Target, the regulatory protein RecX from Flavobacteriales: MSGIQPLDMKVVSKLMRYCAYRERSKKEVIQKLQSLGVSFSDPYLDYLTNNNYLNFSRYAHAFALGKFRINKWGKQKIKQALHLNGVDHDLINTAVSSINDEDYTITLNSLAKNKLKDIKGKNEFEIRSKASRYLISKGYEPELIKQALDGLLKD

Starting design, a 67-residue minibinder: NIILKFLKSLLKIIDKLIDIVDDLIDESSGKNKPIFEIMLDFLFFLHKIVEYFYDIIKDNDDNDDDD

The site on RecX is mostly helical and rich in lysine and arginine. The binder's first helix faces target Lys14, Arg17 and Lys32, while its second runs from target Tyr18 and Tyr21 past Ile70 to Tyr134 and Lys138.

All structures and binding effects here are computed, not measured. Each trial mutates the template, meaning the best design so far, and is compared with it. Mutations always refer to the binder.

## Trial 1

In helix 2, binder Phe44 rests against target Tyr18 and Tyr21, and binder Lys48 against that same Tyr21. Is the F44L, K48Y variant predicted to bind worse than the template?

Result: Yes, it is worse and is set aside. Both new residues touch target Tyr21, but Leu44 misses target Tyr18, and binder Asp26 loses its salt bridges. Leucine may cover the tyrosine pair less well than a ring does.

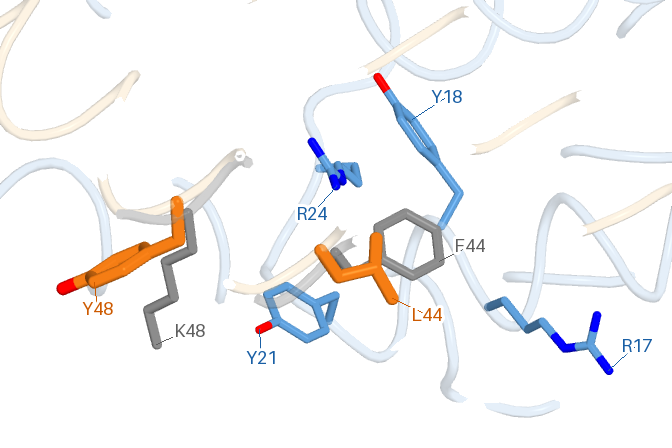
F44L and K48Y near target Tyr18 and Tyr21, with old side chains gray, new ones orange and target residues blue. Throughout, dashed lines are the polar contacts of just the one model drawn; the text counts only contacts that most of the models share.

## Trial 2

Binder Asp41, in helix 2, only grazes target Tyr21. Is D41E neutral for predicted binding?

Result: Yes, roughly neutral, so the template stays. Glutamate keeps the charge and the same marginal contact.

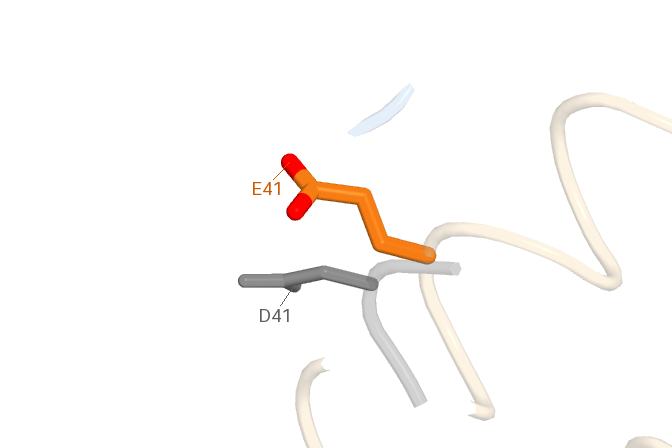
D41E, with no target residue near enough to draw.

## Trial 3

Binder Asp23, in helix 1, forms a salt bridge with target Lys14, and binder Leu40, in helix 2, lies against target Arg17. If D23K and L40E are introduced, is binding predicted to drop?

Result: Yes, steeply, and no reliable complex emerges. Placing lysine opposite lysine probably causes repulsion, and losing leucine's nonpolar contact may add to the cost.

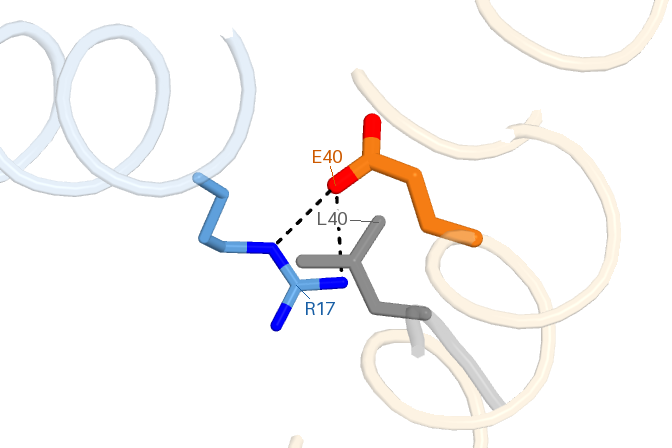
L40E beside target Arg17.

## Trial 4

Binder Leu40 touches target Arg17. Farther along helix 2, Asp59 contacts and hydrogen-bonds to target Trp73 and pairs with target Lys77 and Lys138. Should L40S with D59Q be prioritized?

Result: No, predicted binding falls sharply, and the binder's placement is uncertain. Either the lost nonpolar side chain or the lost charge could be responsible.

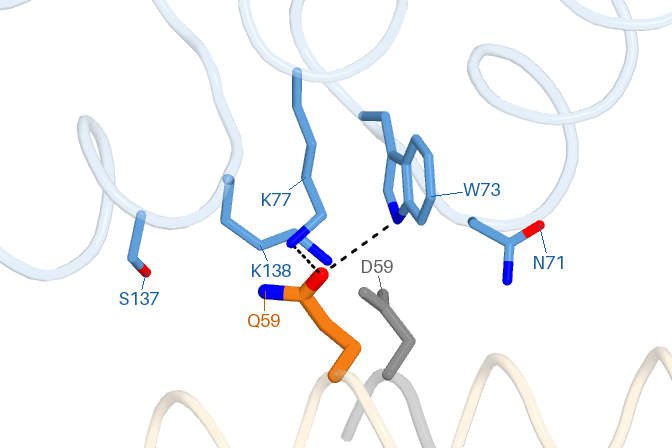
D59Q near target Trp73, Lys77 and Lys138.

## Trial 5

D59N alone keeps the shape of binder Asp59 but removes the charge facing target Lys77 and Lys138. Does it affect predicted binding?

Result: It seems to: binding weakens, with no dependable pose. Since the two side chains are so alike in size, the negative charge probably matters. The template keeps Asp59.

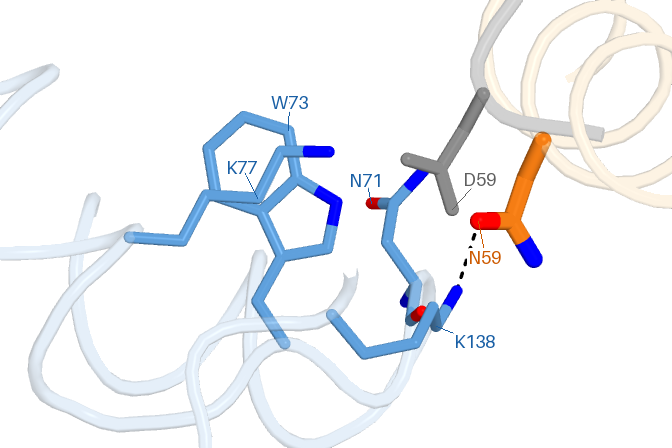
D59N near target Trp73, Lys77 and Lys138.

## Trial 6

Binder Asp26 pairs with target Lys14 and Arg17, binder Glu51 with target Arg22, and binder Asp55 with target Lys67. Binder Lys48 touches target Tyr21. What is the call on D26Y, K48H, E51A and D55K: keep, cut or indifferent?

Result: Cut; predicted binding is far worse, and the binder cannot be placed with confidence. Removing three acids and adding a lysine likely suits this positive surface poorly, though no mutation is isolated.

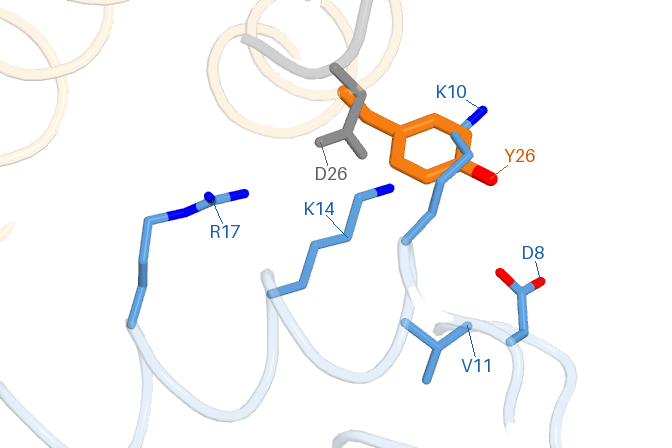
D26Y, laid onto the template's pose, near target Lys10, Lys14 and Arg17.

## Trial 7

Besides its salt bridges, binder Asp26 touches target Lys10, while binder Tyr52 leans on target Ile70. Is the D26G, Y52F variant predicted to bind worse than the template?

Result: No, it is about equivalent, and the template stays. Gly26 makes no lasting contact, Phe52 still meets target Ile70, and binder Asn63 loses its hydrogen bond to target Ser137. The acid at 26 and the hydroxyl at 52 both appear dispensable here.

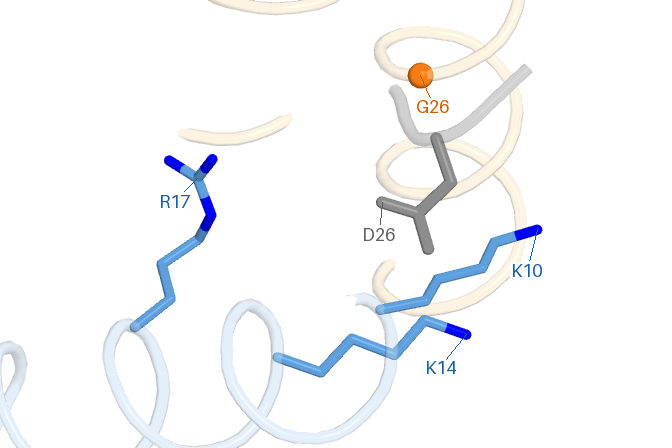
D26G near target Lys10, Lys14 and Arg17.

## Trial 8

Binder Asp19 and Asp23 pair with target Lys32 and Lys14, respectively. Binder Asp41 brushes target Tyr21, and binder Phe44 covers target Tyr18 and Tyr21. Are D19N, D23N, D41Y and F44M together neutral?

Result: No, they are predicted to be detrimental. Both salt bridges become hydrogen bonds, Tyr41 stays peripheral, and Met44 retains only target Tyr21. Weaker charge attraction and the missing ring at 44 are both plausible causes.

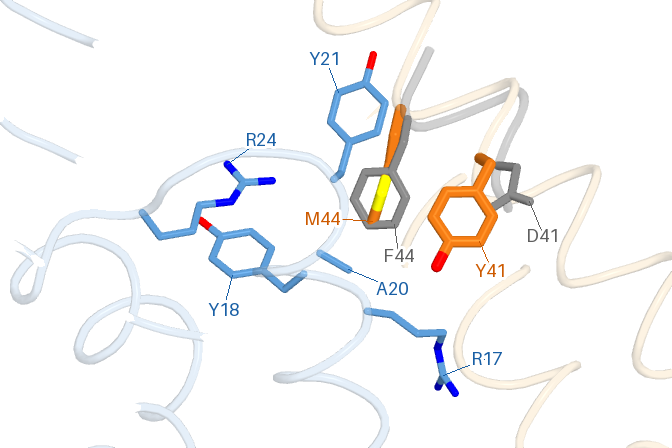
F44M and D41Y near target Tyr18 and Tyr21.

## Trial 9

F44Y adds a hydroxyl to the binder ring lying against target Tyr18 and Tyr21. Is binding predicted to drop?

Result: No, it is predicted to rise, and F44Y enters the template. Tyr44 touches both tyrosines, although a backbone hydrogen bond to target Tyr21 disappears. The ring preserves the packing, but the contacts do not explain the gain.

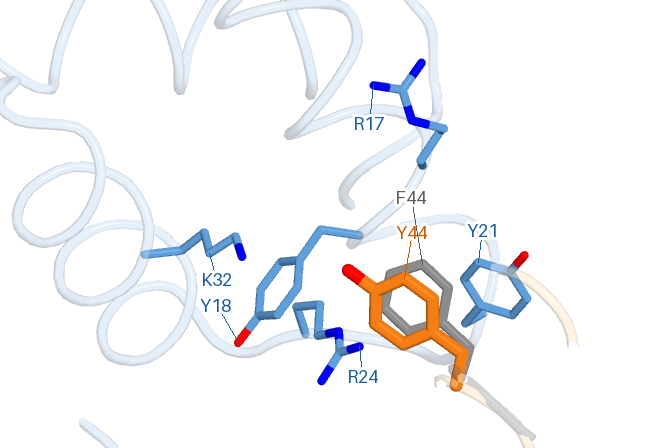
F44Y near target Tyr18, Tyr21 and Lys32.

## Trial 10

Binder Tyr44 sits on the target's tyrosine pair, binder Ile56 on target Ile70, and binder Asn63 on target Tyr134. The binder's terminal Asp67 has no stable partner. Do Y44M, I56M, N63R and D67N deserve priority?

Result: No, predicted binding falls greatly, leaving no trustworthy pose. Losing the ring at 44 and adding positive charge near a basic surface may both contribute.

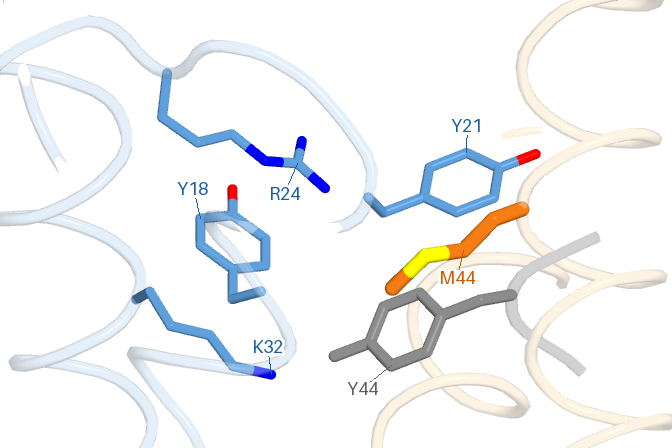
Y44M near target Tyr18 and Tyr21.

## Trial 11

Binder Leu24, in helix 1, makes no sustained contact with RecX. Does L24K affect predicted binding?

Result: It does not appear to, and the template is unchanged. Binder Asp26 gains a contact with target Lys10, but Lys24 stays off the interface, which probably explains why its charge is tolerated.

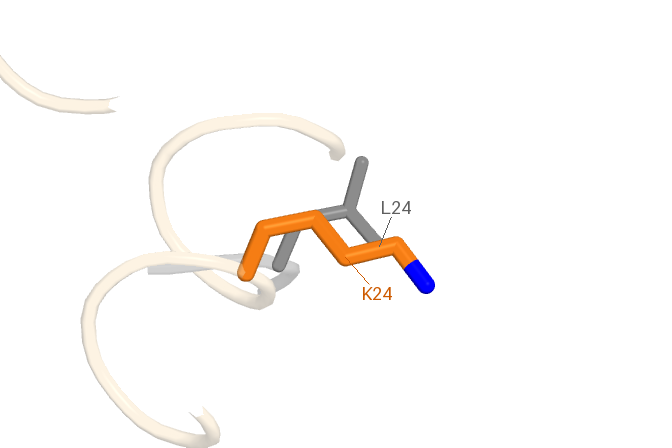
L24K, with no target residue within drawing range.

## Trial 12

In this template, binder Lys48 has no regular partner, while binder Asp59 engages target Trp73, Lys77 and Lys138. How should K48D with D59E be called: keep, cut or indifferent?

Result: Keep; predicted binding improves, and both join the template. Asp48 forms a salt bridge with target Arg22, and Glu59 retains the hydrogen bond and salt bridges of its predecessor. Target Asn71 trades a hydrogen bond with binder Asp55 for contact with binder Tyr52. The new charge pair is a likely reason, though neither mutation is tested alone.

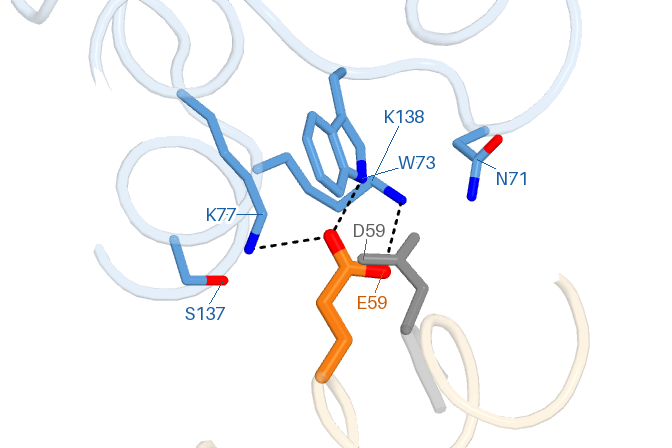
D59E near target Trp73, Lys77 and Lys138.

## Trial 13

Binder Asp22 pairs with target Arg17 and Lys32, and binder Asp48 with target Arg22. Binder Asn63 skims target Tyr134 and Ser137, while binder Asp65 is unengaged. Is the D22Q, D48W, N63T, D65E variant predicted to bind worse?

Result: Yes, far worse. Gln22 touches target Lys14 and Arg17 without salt bridges, Trp48 and Thr63 hardly reach RecX, and Glu65 stays free. Target Arg17 gains binder Glu37 but loses binder Ile25 and Asp26. The broken charge pairs probably account for much of the decline.

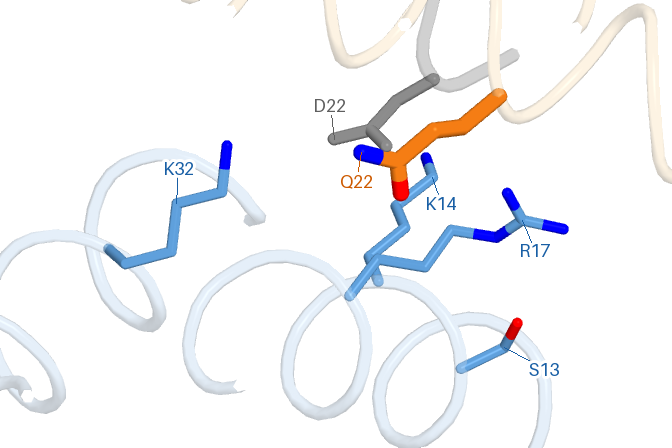
D22Q near target Lys14, Arg17 and Lys32.

## Trial 14

Binder Asp65, late in helix 2, has no consistent target contact. Is D65E alone neutral for predicted binding?

Result: Yes, about neutral, and it is not adopted. Glu65 also finds no partner, suggesting that the previous trial's loss comes from its other mutations.

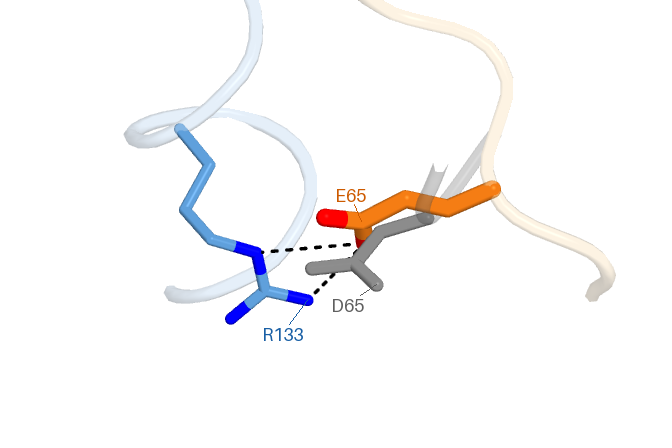
D65E near target Arg133.

## Trial 15

Binder Glu59 engages target Trp73, Lys77 and Lys138, whereas binder Asp66 is unengaged. With E59R and D66F, is binding predicted to drop?

Result: Yes, by a wide margin. Neither new residue holds a contact, and binder Tyr52 leaves target Asn71. Reversing the charge beside two target lysines is the likely cause, consistent with D59N.

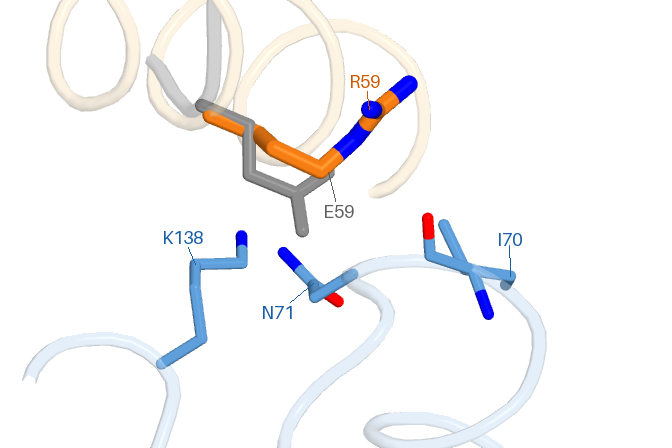
E59R, with the old binder laid onto the new pose, near target Ile70, Asn71 and Lys138.

## Trial 16

Binder Ile25 lies against target Arg17, binder Tyr44 against the target's tyrosine pair, and binder Asp48 against target Arg22. Binder Asp66 is free. Should I25Y, Y44L, D48Q and D66K be prioritized?

Result: No, predicted binding falls heavily, and the modelled arrangement is unreliable. Giving up both the ring at 44 and the acid at 48 may be too costly.

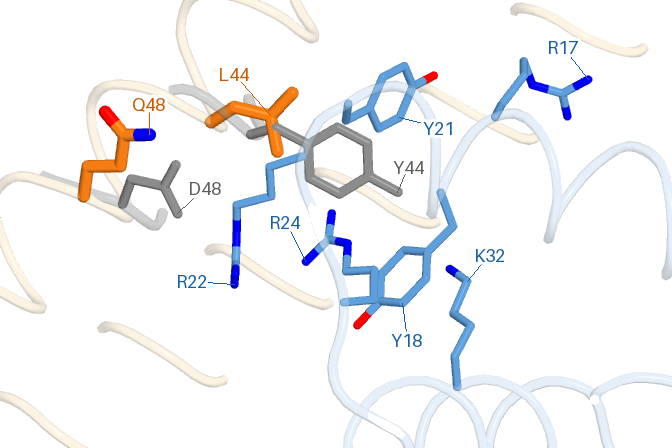
Y44L and D48Q near target Tyr18, Tyr21 and Arg22.

## Trial 17

Binder Leu40 and Tyr44 cover target Arg17, Tyr18 and Tyr21, while binder Asp48 and Glu59 supply salt bridges. Do L40K, Y44M, D48V and E59T affect predicted binding?

Result: They seem to: it weakens severely, with no convincing pose. Two acids and a ring are gone, and Lys40 may repel target Arg17, but these effects cannot be separated.

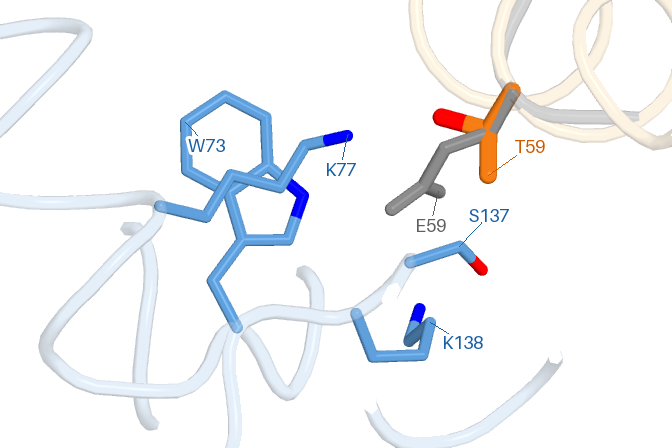
E59T, laid onto the template's pose, near target Trp73, Lys77 and Lys138.

## Trial 18

Binder Asp19 pairs with target Lys32, and binder Asn63 just reaches target Tyr134 and Ser137. Binder Ile49 and Asp67 lack stable target contacts. What is the call on D19S, I49V, N63F and D67N: keep, cut or indifferent?

Result: Keep; predicted binding improves, and all four enter the template. Phe63 settles against target Arg133 and Tyr134, while the other three hold no contact. Binder Glu59 loses its bonds to target Trp73 and Lys77. The new aromatic packing plausibly outweighs the lost interactions, although N63F is not isolated.

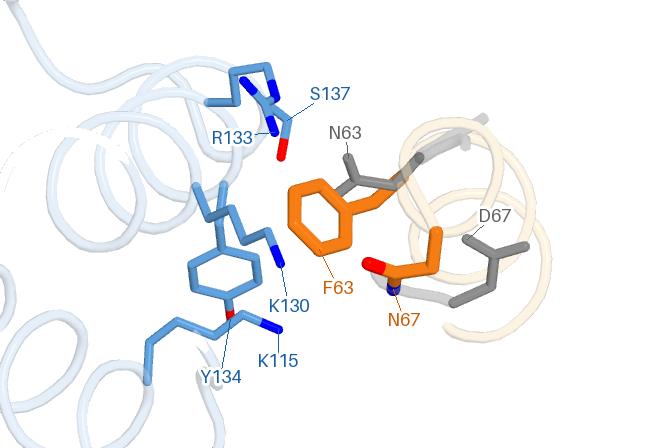
N63F and D67N, with target Lys130, Arg133 and Tyr134.

## Trial 19

Binder Tyr44 meets target Tyr18 and Tyr21, binder Tyr52 meets target Ile70 and Asn71, and binder Glu59 pairs with target Lys138. Binder Asp64 is free. Is the Y44F, Y52N, E59D, D64N variant predicted to bind worse?

Result: No, it is about equivalent, so the template stands. Phe44 keeps both tyrosines, Asn52 hydrogen-bonds to target Lys67, Asp59 switches to target Trp73 and Lys77, and Asn64 remains free. Retaining a ring at 44 and an acid at 59 may let the other changes balance out.

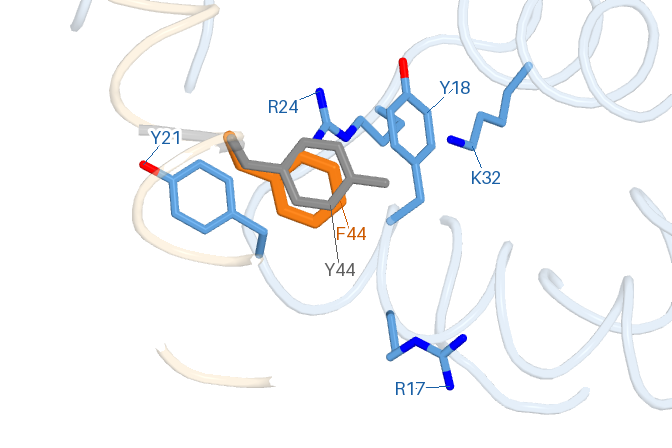
Y44F near target Tyr18 and Tyr21.

## What RecX wants from a binder

The best design comes from trial 18. It carries D19S, F44Y, K48D, I49V, D59E, N63F and D67N, has a confidently modelled interface, and is predicted to bind far better than the start.

Final design: NIILKFLKSLLKIIDKLISIVDDLIDESSGKNKPIFEIMLDFLYFLHDVVEYFYDIIKENDDFDDDN

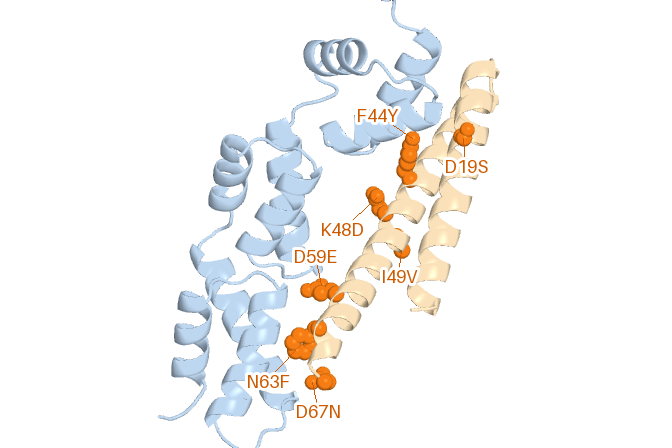
The final complex, with the target pale blue, the binder pale orange and side chains changed from the start as orange spheres.

The predictions favor acids facing the target's basic residues. The clearest case is aspartate or glutamate at binder position 59, near target Lys77 and Lys138. Binder Asp48 with target Arg22, binder Asp55 with target Lys67, and binder Asp22 and Asp23 among target Lys14, Arg17 and Lys32 extend the pattern, though their evidence comes from combined mutations. The binder's acids at 19 and 26 appear more expendable.

For packing, the predictions favor an aromatic ring at binder position 44, tyrosine in the direct comparison, against target Tyr18 and Tyr21, and probably phenylalanine at 63 against target Arg133 and Tyr134. Binder Ile25 and Leu40 give target Arg17 a nonpolar surface, while position 52 seems more tolerant. The predictions argue against leucine or methionine at 44, stripping several interface acids at once, and placing positive side chains opposite the target's lysines and arginines.